Shaping a nanobody against ribonuclease VapC

The target is VapC, a ribonuclease from Thermoprotei.

Target sequence: MRIFIDTNLFVYVLLGSDEHERCYEELVSDYSLVTDVLVLDELVWVSKRKYSVPYSISLDFIDNLILPFVNVLQLGEGSWKRARDLMLKYNLKPSDALHVGLMMEEGIEIIVSEDKEFDKVEGVRRKVQSTIRVVSQS

Starting nanobody: QVQLQESGGGLVQPGGSLRLSCIASGRTLFIYAMGWFRQVPGKERTFVSGIELFGGETYYVNSVKGRFTISRDRAKNTVYLQMNSLKPEDTAVYYCAAKGFLIRKVYWGQGTQVTVSS

Co-folded model of the target and the binder:
């Protein structure tokens, strides 16, 4: 069973969130993980633009915490054709539609994301691990 | 959560050498850098040396350059500080530290005493 990881989990892990680190460690240990090149692009840009993370840090994070554990899938014309239909059917943002289009092309049904927009899509199951939502502390 | 365990401190004469070790355990996947700080009683903890675990880039405070060498063994989650040509002013408690990719998640060891005395 393959699980697609959306950008926001990687961002929170990079920022050092305890709950997201625990979630990611569990995912790495127990599941077959995928993402796509657009997620990597967004991670680097958001980290730089929003959090002032230099490229050297975010690229080291990708090289050492993502690539060894997560299969990064390519986006191509097949993914685009599916994304086009998904945008028209569900009014998804283009990036979300591309992720789902790729998932459908690859037969991947599960996405880890806090974005409720994925709940609209038939055949996609959004997971929000309890550790992502763990009340801070006890 | 990350536990750090230092070893290798002790008493040595001026000009002598010591090698400190620090082993990290627990949730070590997210550690980006490790290093050493030192503290003399009544003063603040000060930076001595650091190493980035993935790229291997090393950093030293000027007072130890040429005398101290930091290194790492990624397979063992261990960082070493080779301290040569020790001086009385190097006397301190040496603390291992580890930090994540960003910011304020810094873990500390219990410290190991280094005493340089005639």
């Amino acid at each position: 069973m393959r699980i697609f990881i959306d950008t926001n989990l990687f961002v929170y892990v990079l920022l050092g969130s305890d709950e997201h680190e625990r979630c990611y460690e569990e995912l790495v240990s127990d599941y077959s993980l995928v993402t796509d090149v657009l997620v990597l692009d967004e991670l680097v840009w958001v980290s730089k633009r929003k959090y002032s993370v230099p490229y050297s840090i975010s690229l080291d994070f990708i090289d050492n915490l993502i690539l060894p554990f997560v299969n990064v899938l390519q986006l191509g014309e097949g993914s685009w054709k599916r994304a086009r239909d998904l945008m028209l059917k569900y009014n998804l943002k283009p990036s979300d539609a591309l992720h789902v289009g790729l998932m459908m092309e690859e037969g991947i049904e599960i996405i880890v994301s806090e974005d409720k927009e994925f709940d609209k899509v038939e055949g996609v199951r959004r997971k929000v691990q309890s550790t992502i939502r763990v009340v801070s502390q006890s | 959560q990350v536990q750090l365990q230092e070893s290798g401190g002790g008493l040595v004469q001026p000009g002598g050498s010591l090698r400190l070790s620090c082993i990290a355990s627990g949730r070590t996947l997210f550690i980006y850098a490790m290093g050493w700080f030192r503290q003399v009683p009544g003063k603040e903890r000060t930076f001595v040396s650091g190493i980035e675990l993935f790229g291997g880039e090393t950093y030293y405070v000027n007072s130890v350059k040429g005398r101290f060498t930091i290194s790492r063994d990624r397979a063992k989650n261990t960082v070493y500080l080779q301290m040569n040509s020790l001086k009385p002013e190097d006397t301190a408690v040496y603390y291992c530290a580890a930090k994540g990719f960003l910011i304020r998640k810094v873990y500390w060891g219990q410290g190991t005493q280094v005493t340089v005395s005639s």

The site is mostly helical. It combines the target's hydrophobic V13, L14, L15, I57, F61 and L65, and F69 in a loop, with acidic D18, E21, E25 and D60. All structures and outcomes here come from computer prediction, and none is a laboratory measurement.

Numbering is sequential along each chain, not by an antibody scheme. Mutated residues belong to the nanobody, and the residues they touch belong to the target. Each variant is compared with the baseline, the best design so far.

What do K99Q and L102S do in CDR3, where K99 has no steady contact and L102 packs against target L15 and V53?

Prediction: The pair is predicted to stabilize the complex and becomes the baseline. Q99 makes no steady contact either. S102 gives up V53 but still touches L15 and hydrogen bonds to its backbone, which may explain the gain, though neither mutation is tested alone.

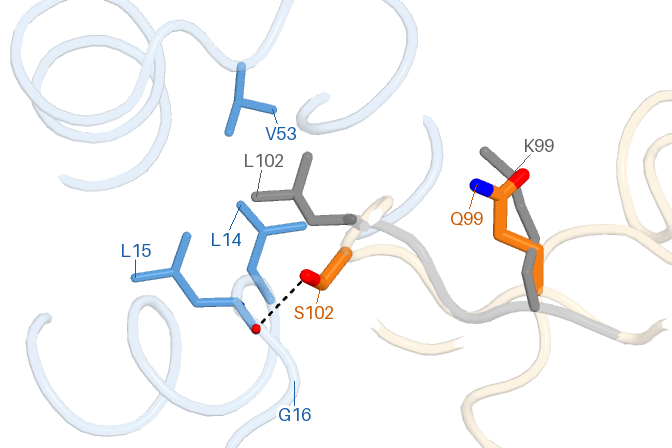
L102S and K99Q with target L14, L15, G16 and V53, showing old side chains in gray, new ones in orange and target residues in blue. Here and below, any dashes link polar atoms that lie close in one sampled model; the text follows the consensus of the predictions, so the two can differ.

What about F54G and F101Y? F54 in CDR2 rests on target N64 and L65, while F101 in CDR3 lies against L14, I57, D60, F61 and L65.

Prediction: Computed binding goes up, and both mutations carry forward. G54 only grazes D60 and N64. Y101 keeps the ring's contacts and adds a hydrogen bond to D60, as the nanobody's Y32 loses its own. Tyrosine plausibly suits a hydrophobic patch with an acidic edge.

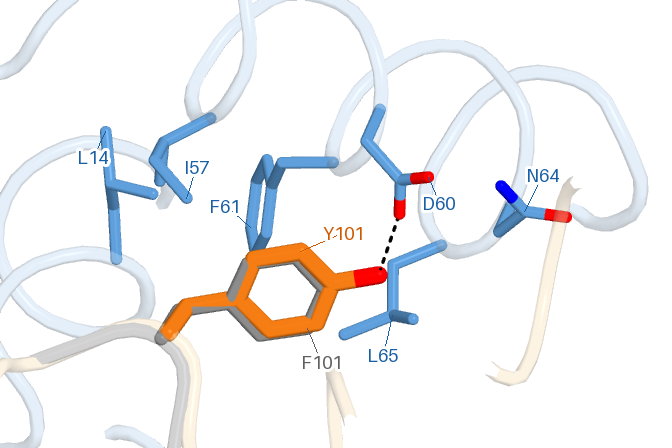
F101Y with target L14, I57, D60, F61 and L65.

How do R27F and Y101F fare? R27 in CDR1 touches target E21 and R22 and forms a salt bridge with E25, and Y101 hydrogen bonds to D60.

Prediction: The loss is large, and the model finds no reliable pose. The starting design accommodates F101, so suspicion leans toward the missing arginine charge.

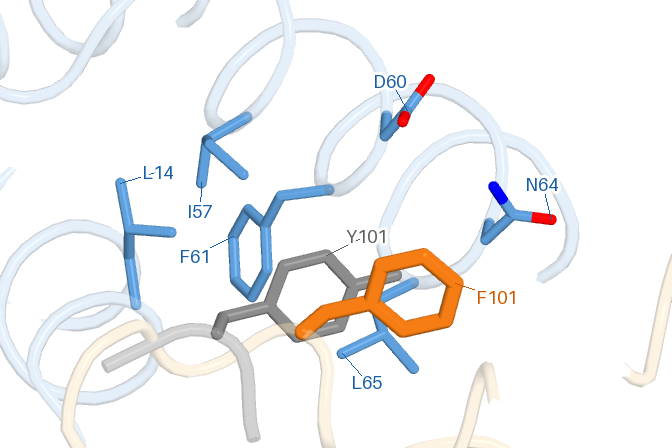
Y101F with target L14, I57, D60, F61 and L65.

What happens with F30H and Y32L in CDR1? F30 nestles against target V13, E21, Y24, E25 and L65, and Y32 against I57 and D60.

Prediction: This variant is far less likely to bind, by the model, and its placement is uncertain. Histidine is smaller and more polar than phenylalanine, and leucine lacks a ring, so either could weaken the packing.

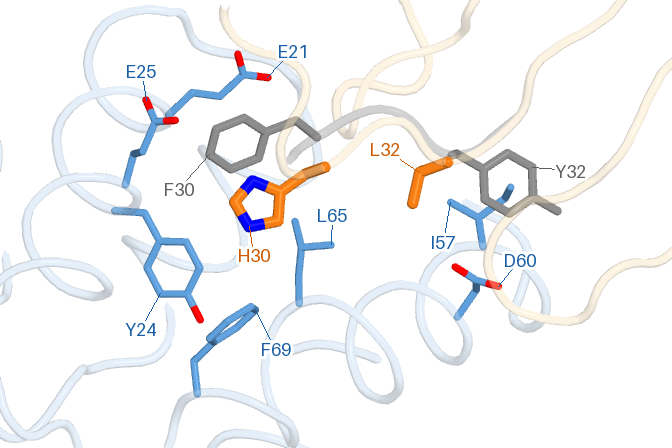
F30H and Y32L overlaid on the baseline pose, with target Y24, E25, I57, D60 and L65.

What if F30Y adds a hydroxyl to the ring beside target V13 and Y24, while S102I replaces the serine bonded to L15's backbone?

Prediction: Computed binding falls sharply, with no dependable pose. The similar L102 is tolerated in the starting design, which hints that the hydroxyl at position 30 fits poorly.

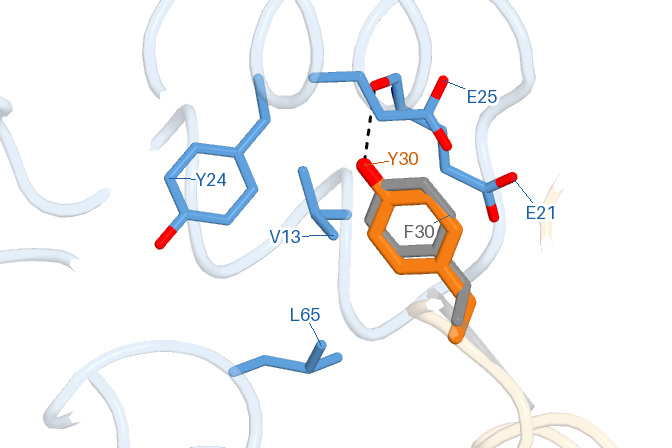
F30Y with target V13, E21, Y24, E25 and L65.

How about F30V and Y101I, which replace the two rings flanking target L65 with branched side chains?

Prediction: They are predicted to destabilize the complex greatly, and no convincing pose emerges. Hydrophobic character may be insufficient without a ring's breadth.

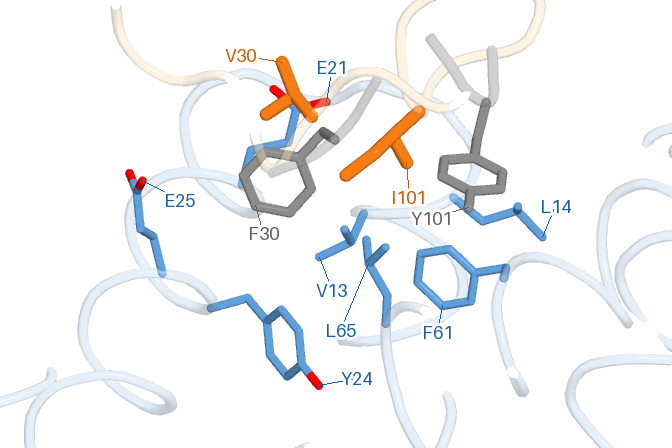
Y101I and F30V overlaid on the baseline pose, with target V13, L14, Y24, F61 and L65.

What follows from F30G and S102K, at the ring against target Y24 and the serine against L15?

Prediction: A large predicted loss follows, with the nanobody's position unresolved. Glycine offers no side chain for packing, and lysine may be awkward beside hydrophobic L15.

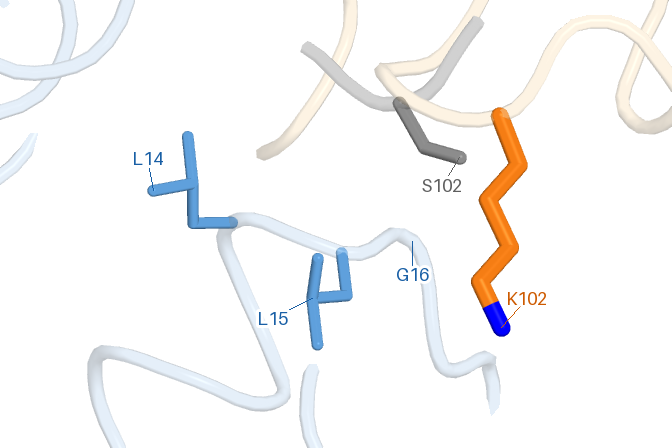
S102K with target L14, L15 and G16.

What do L29Y and G54F change? L29 in CDR1 packs against target L65 and F69, whereas G54 just brushes D60 and N64.

Prediction: Computed binding goes down. F54 regains N64 and L65, but Y29 hardly reaches L65 and loses F69. Leucine may fit that surface better, although the returning F54 could share the blame.

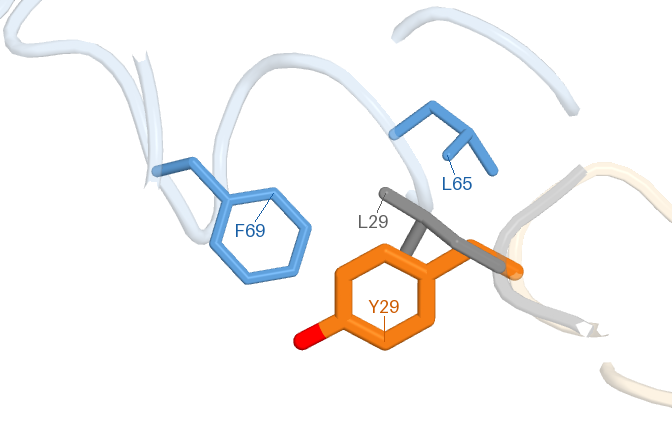
L29Y with target L65 and F69.

How do R27K and F30S compare with the arginine paired to target E25 and the ring against V13 and Y24?

Prediction: The model makes binding much less likely and cannot settle on a pose. Lysine preserves the charge, so the small, polar serine seems the likelier cause.

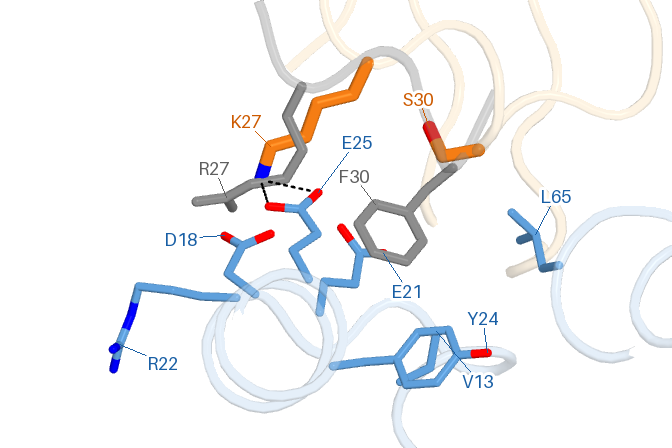
F30S and R27K with target V13, E21, R22, Y24 and E25.

What comes of F30I and S102D, replacing the ring on target V13 and L65 and the hydroxyl bonded to L15?

Prediction: The complex is predicted to be far less stable, with no trustworthy pose. Isoleucine lacks the flat ring, and aspartate brings negative charge toward an already acidic site.

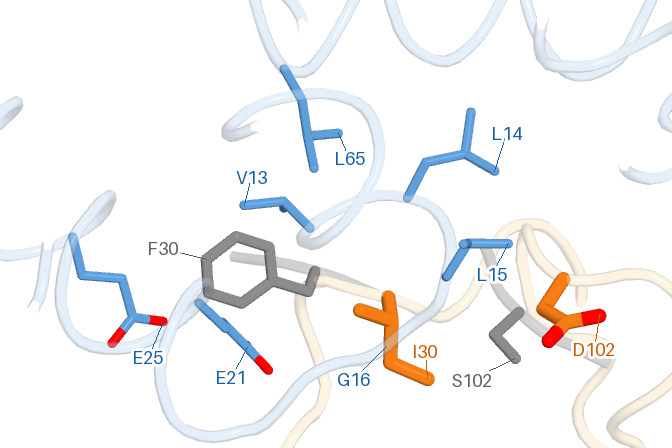
F30I and S102D with target V13, L15, G16, E21 and L65.

What is the effect of R27Y and Y101I, where R27 pairs with target E25 and Y101 spans L14, F61 and D60?

Prediction: The predicted loss is severe, and the docking is uncertain. Removing a salt bridge, a ring and its hydrogen bond together probably costs too much.

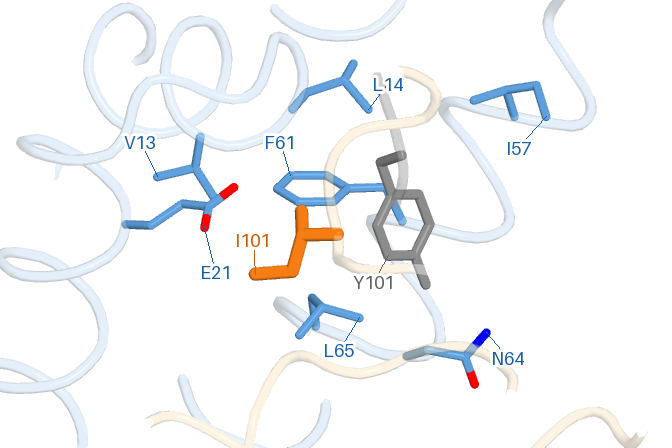
Y101I with target L14, I57, F61 and L65.

What about S102G and K105L in CDR3? S102 bonds to the backbone of target L15, and K105 to that of G16 while forming salt bridges with D18 and E21.

Prediction: The pair is predicted to destabilize the complex. G102 makes a backbone-to-backbone hydrogen bond with L14, and L105 still touches G16. Leucine cannot pair with the acids, which likely contributes.

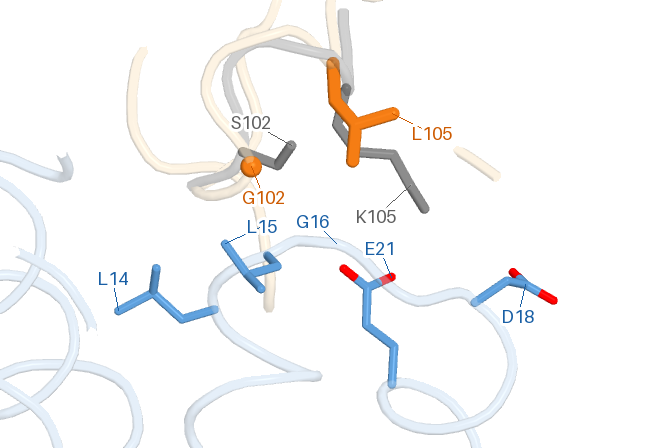
K105L and S102G with target L14, L15, G16, D18 and E21.

How does the site respond to L29K and Y32K, where L29 covers target L65 and F69, and Y32 covers I57 and D60?

Prediction: Computed binding drops steeply, leaving no credible pose. Although acids lie nearby, charged side chains probably suit these largely hydrophobic contacts poorly.

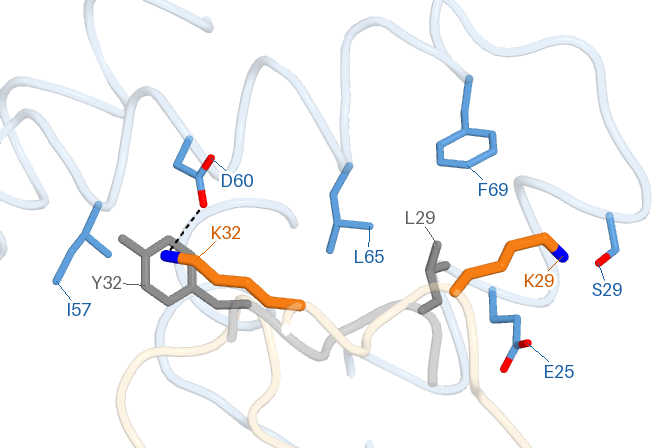
L29K and Y32K with target E25, I57, D60, L65 and F69.

What do G55F and K105W bring? G55 in CDR2 skims target D60, and K105 engages G16, D18 and E21.

Prediction: They bring a large predicted loss. F55 packs against D60, but W105 has no steady contact and S102 loses its hydrogen bond. The nanobody's R27 gains a salt bridge with D18 and its I103 meets I57, apparently too little to compensate.

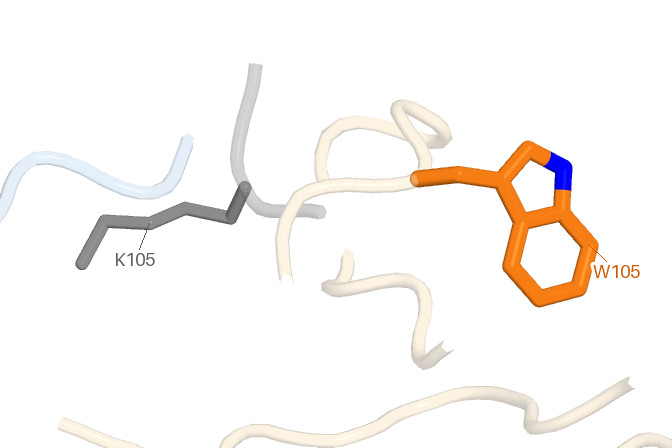
K105W with the baseline overlaid on the variant's pose and no target residue near enough to draw.

What happens when L29D alters the leucine on target L65 and F69, and S102Y the serine on L15?

Prediction: Binding becomes far less likely, by the model, and no pose is well supported. Aspartate is a poor partner for hydrophobic residues, and tyrosine might crowd the L15 backbone.

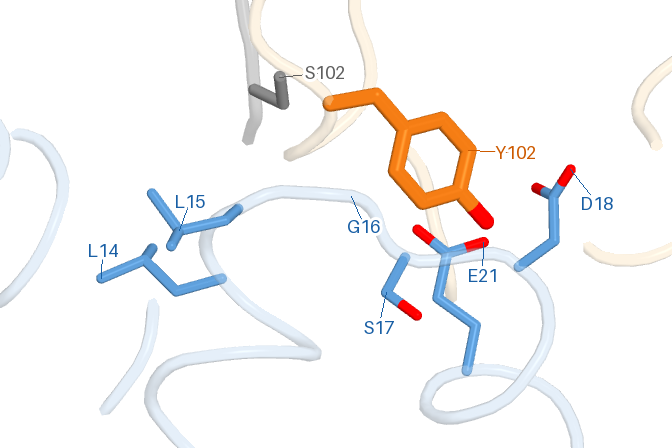
S102Y overlaid on the baseline pose, with target L14, L15, G16 and D18.

How do Y101G and K105R fare, changing the ring on target L14 and F61 and the lysine between D18 and E21?

Prediction: Computed binding goes far down, without a clear pose. Arginine retains the positive charge, so the vanished ring is the more probable cause.

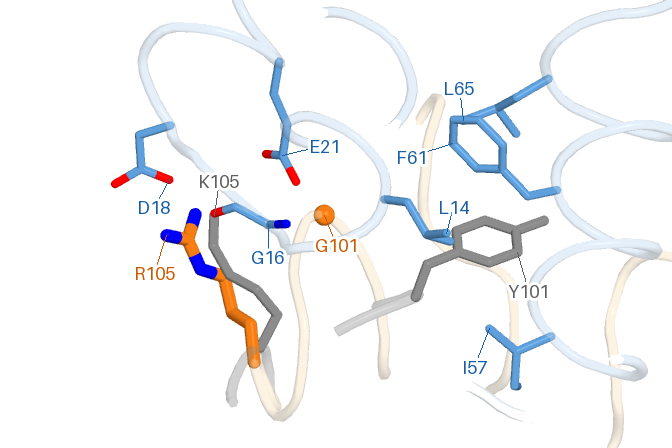
Y101G and K105R overlaid on the baseline pose, with target L14, D18, E21, I57 and F61.

What results from F30I and Y101Q, at the rings against target V13 and Y24 and against I57 and F61?

Prediction: They are predicted to destabilize the complex strongly, leaving its arrangement in doubt. Glutamine can hydrogen bond, but neither newcomer is likely to reproduce aromatic packing.

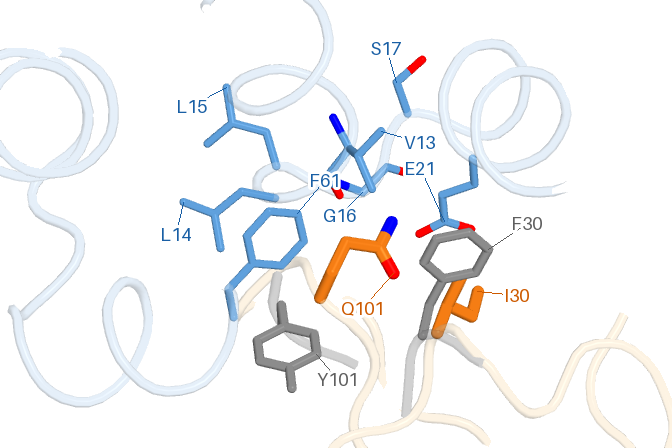
Y101Q and F30I overlaid on the baseline pose, with target V13, L14, E21 and F61.

What do E52T and G55S do in CDR2, where E52 sits near the like-charged target D60 and G55 scarcely touches it?

Prediction: This is a predicted gain, and the variant becomes the baseline. T52 has no steady contact, and S55 still only grazes D60. Relief of charge repulsion is a plausible reason, though the mutations are not separated.

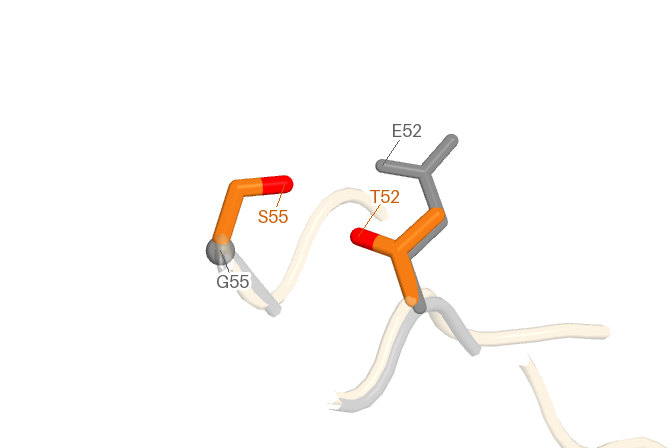
G55S and E52T, with no target residue near enough to draw.

The best design overall carries E52T, F54G, G55S, K99Q, F101Y and L102S. It is predicted to bind far better than the start, with moderate confidence in the modelled interface.

Final nanobody: QVQLQESGGGLVQPGGSLRLSCIASGRTLFIYAMGWFRQVPGKERTFVSGITLGSGETYYVNSVKGRFTISRDRAKNTVYLQMNSLKPEDTAVYYCAAQGYSIRKVYWGQGTQVTVSS

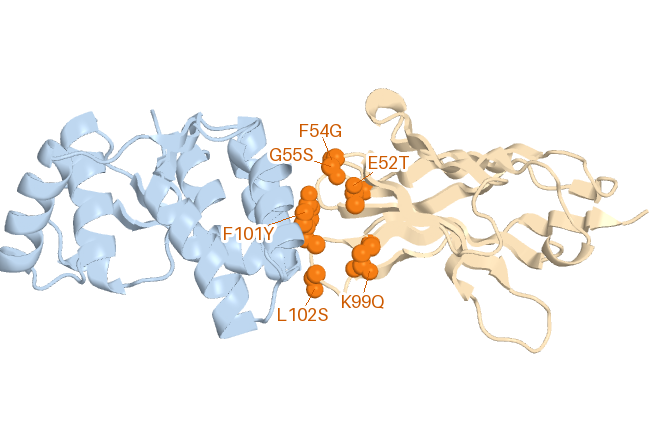
The final complex, with the target pale blue, the nanobody pale orange and side chains that differ from the start as orange spheres.

Since every variant pairs two mutations, preferences at single positions remain inferences. The predictions favor an aromatic core on the nanobody: F30 against target V13, Y24 and L65, and Y101 against L14, I57 and F61, with its hydroxyl on D60. Beside it, they favor L29 on target L65 and F69, Y32 on I57 and D60, and a small hydrogen-bonding S102 at the L15 backbone.

At the acidic rim, they favor positive side chains, with the nanobody's R27 facing target E25 and its K105 facing D18 and E21, along with small, neutral residues at CDR2 positions 52, 54 and 55. They argue against replacing F30, removing the ring at 101, putting charge at 29 or 32, trading R27 or K105 for uncharged bulk, and leaving an acid near target D60.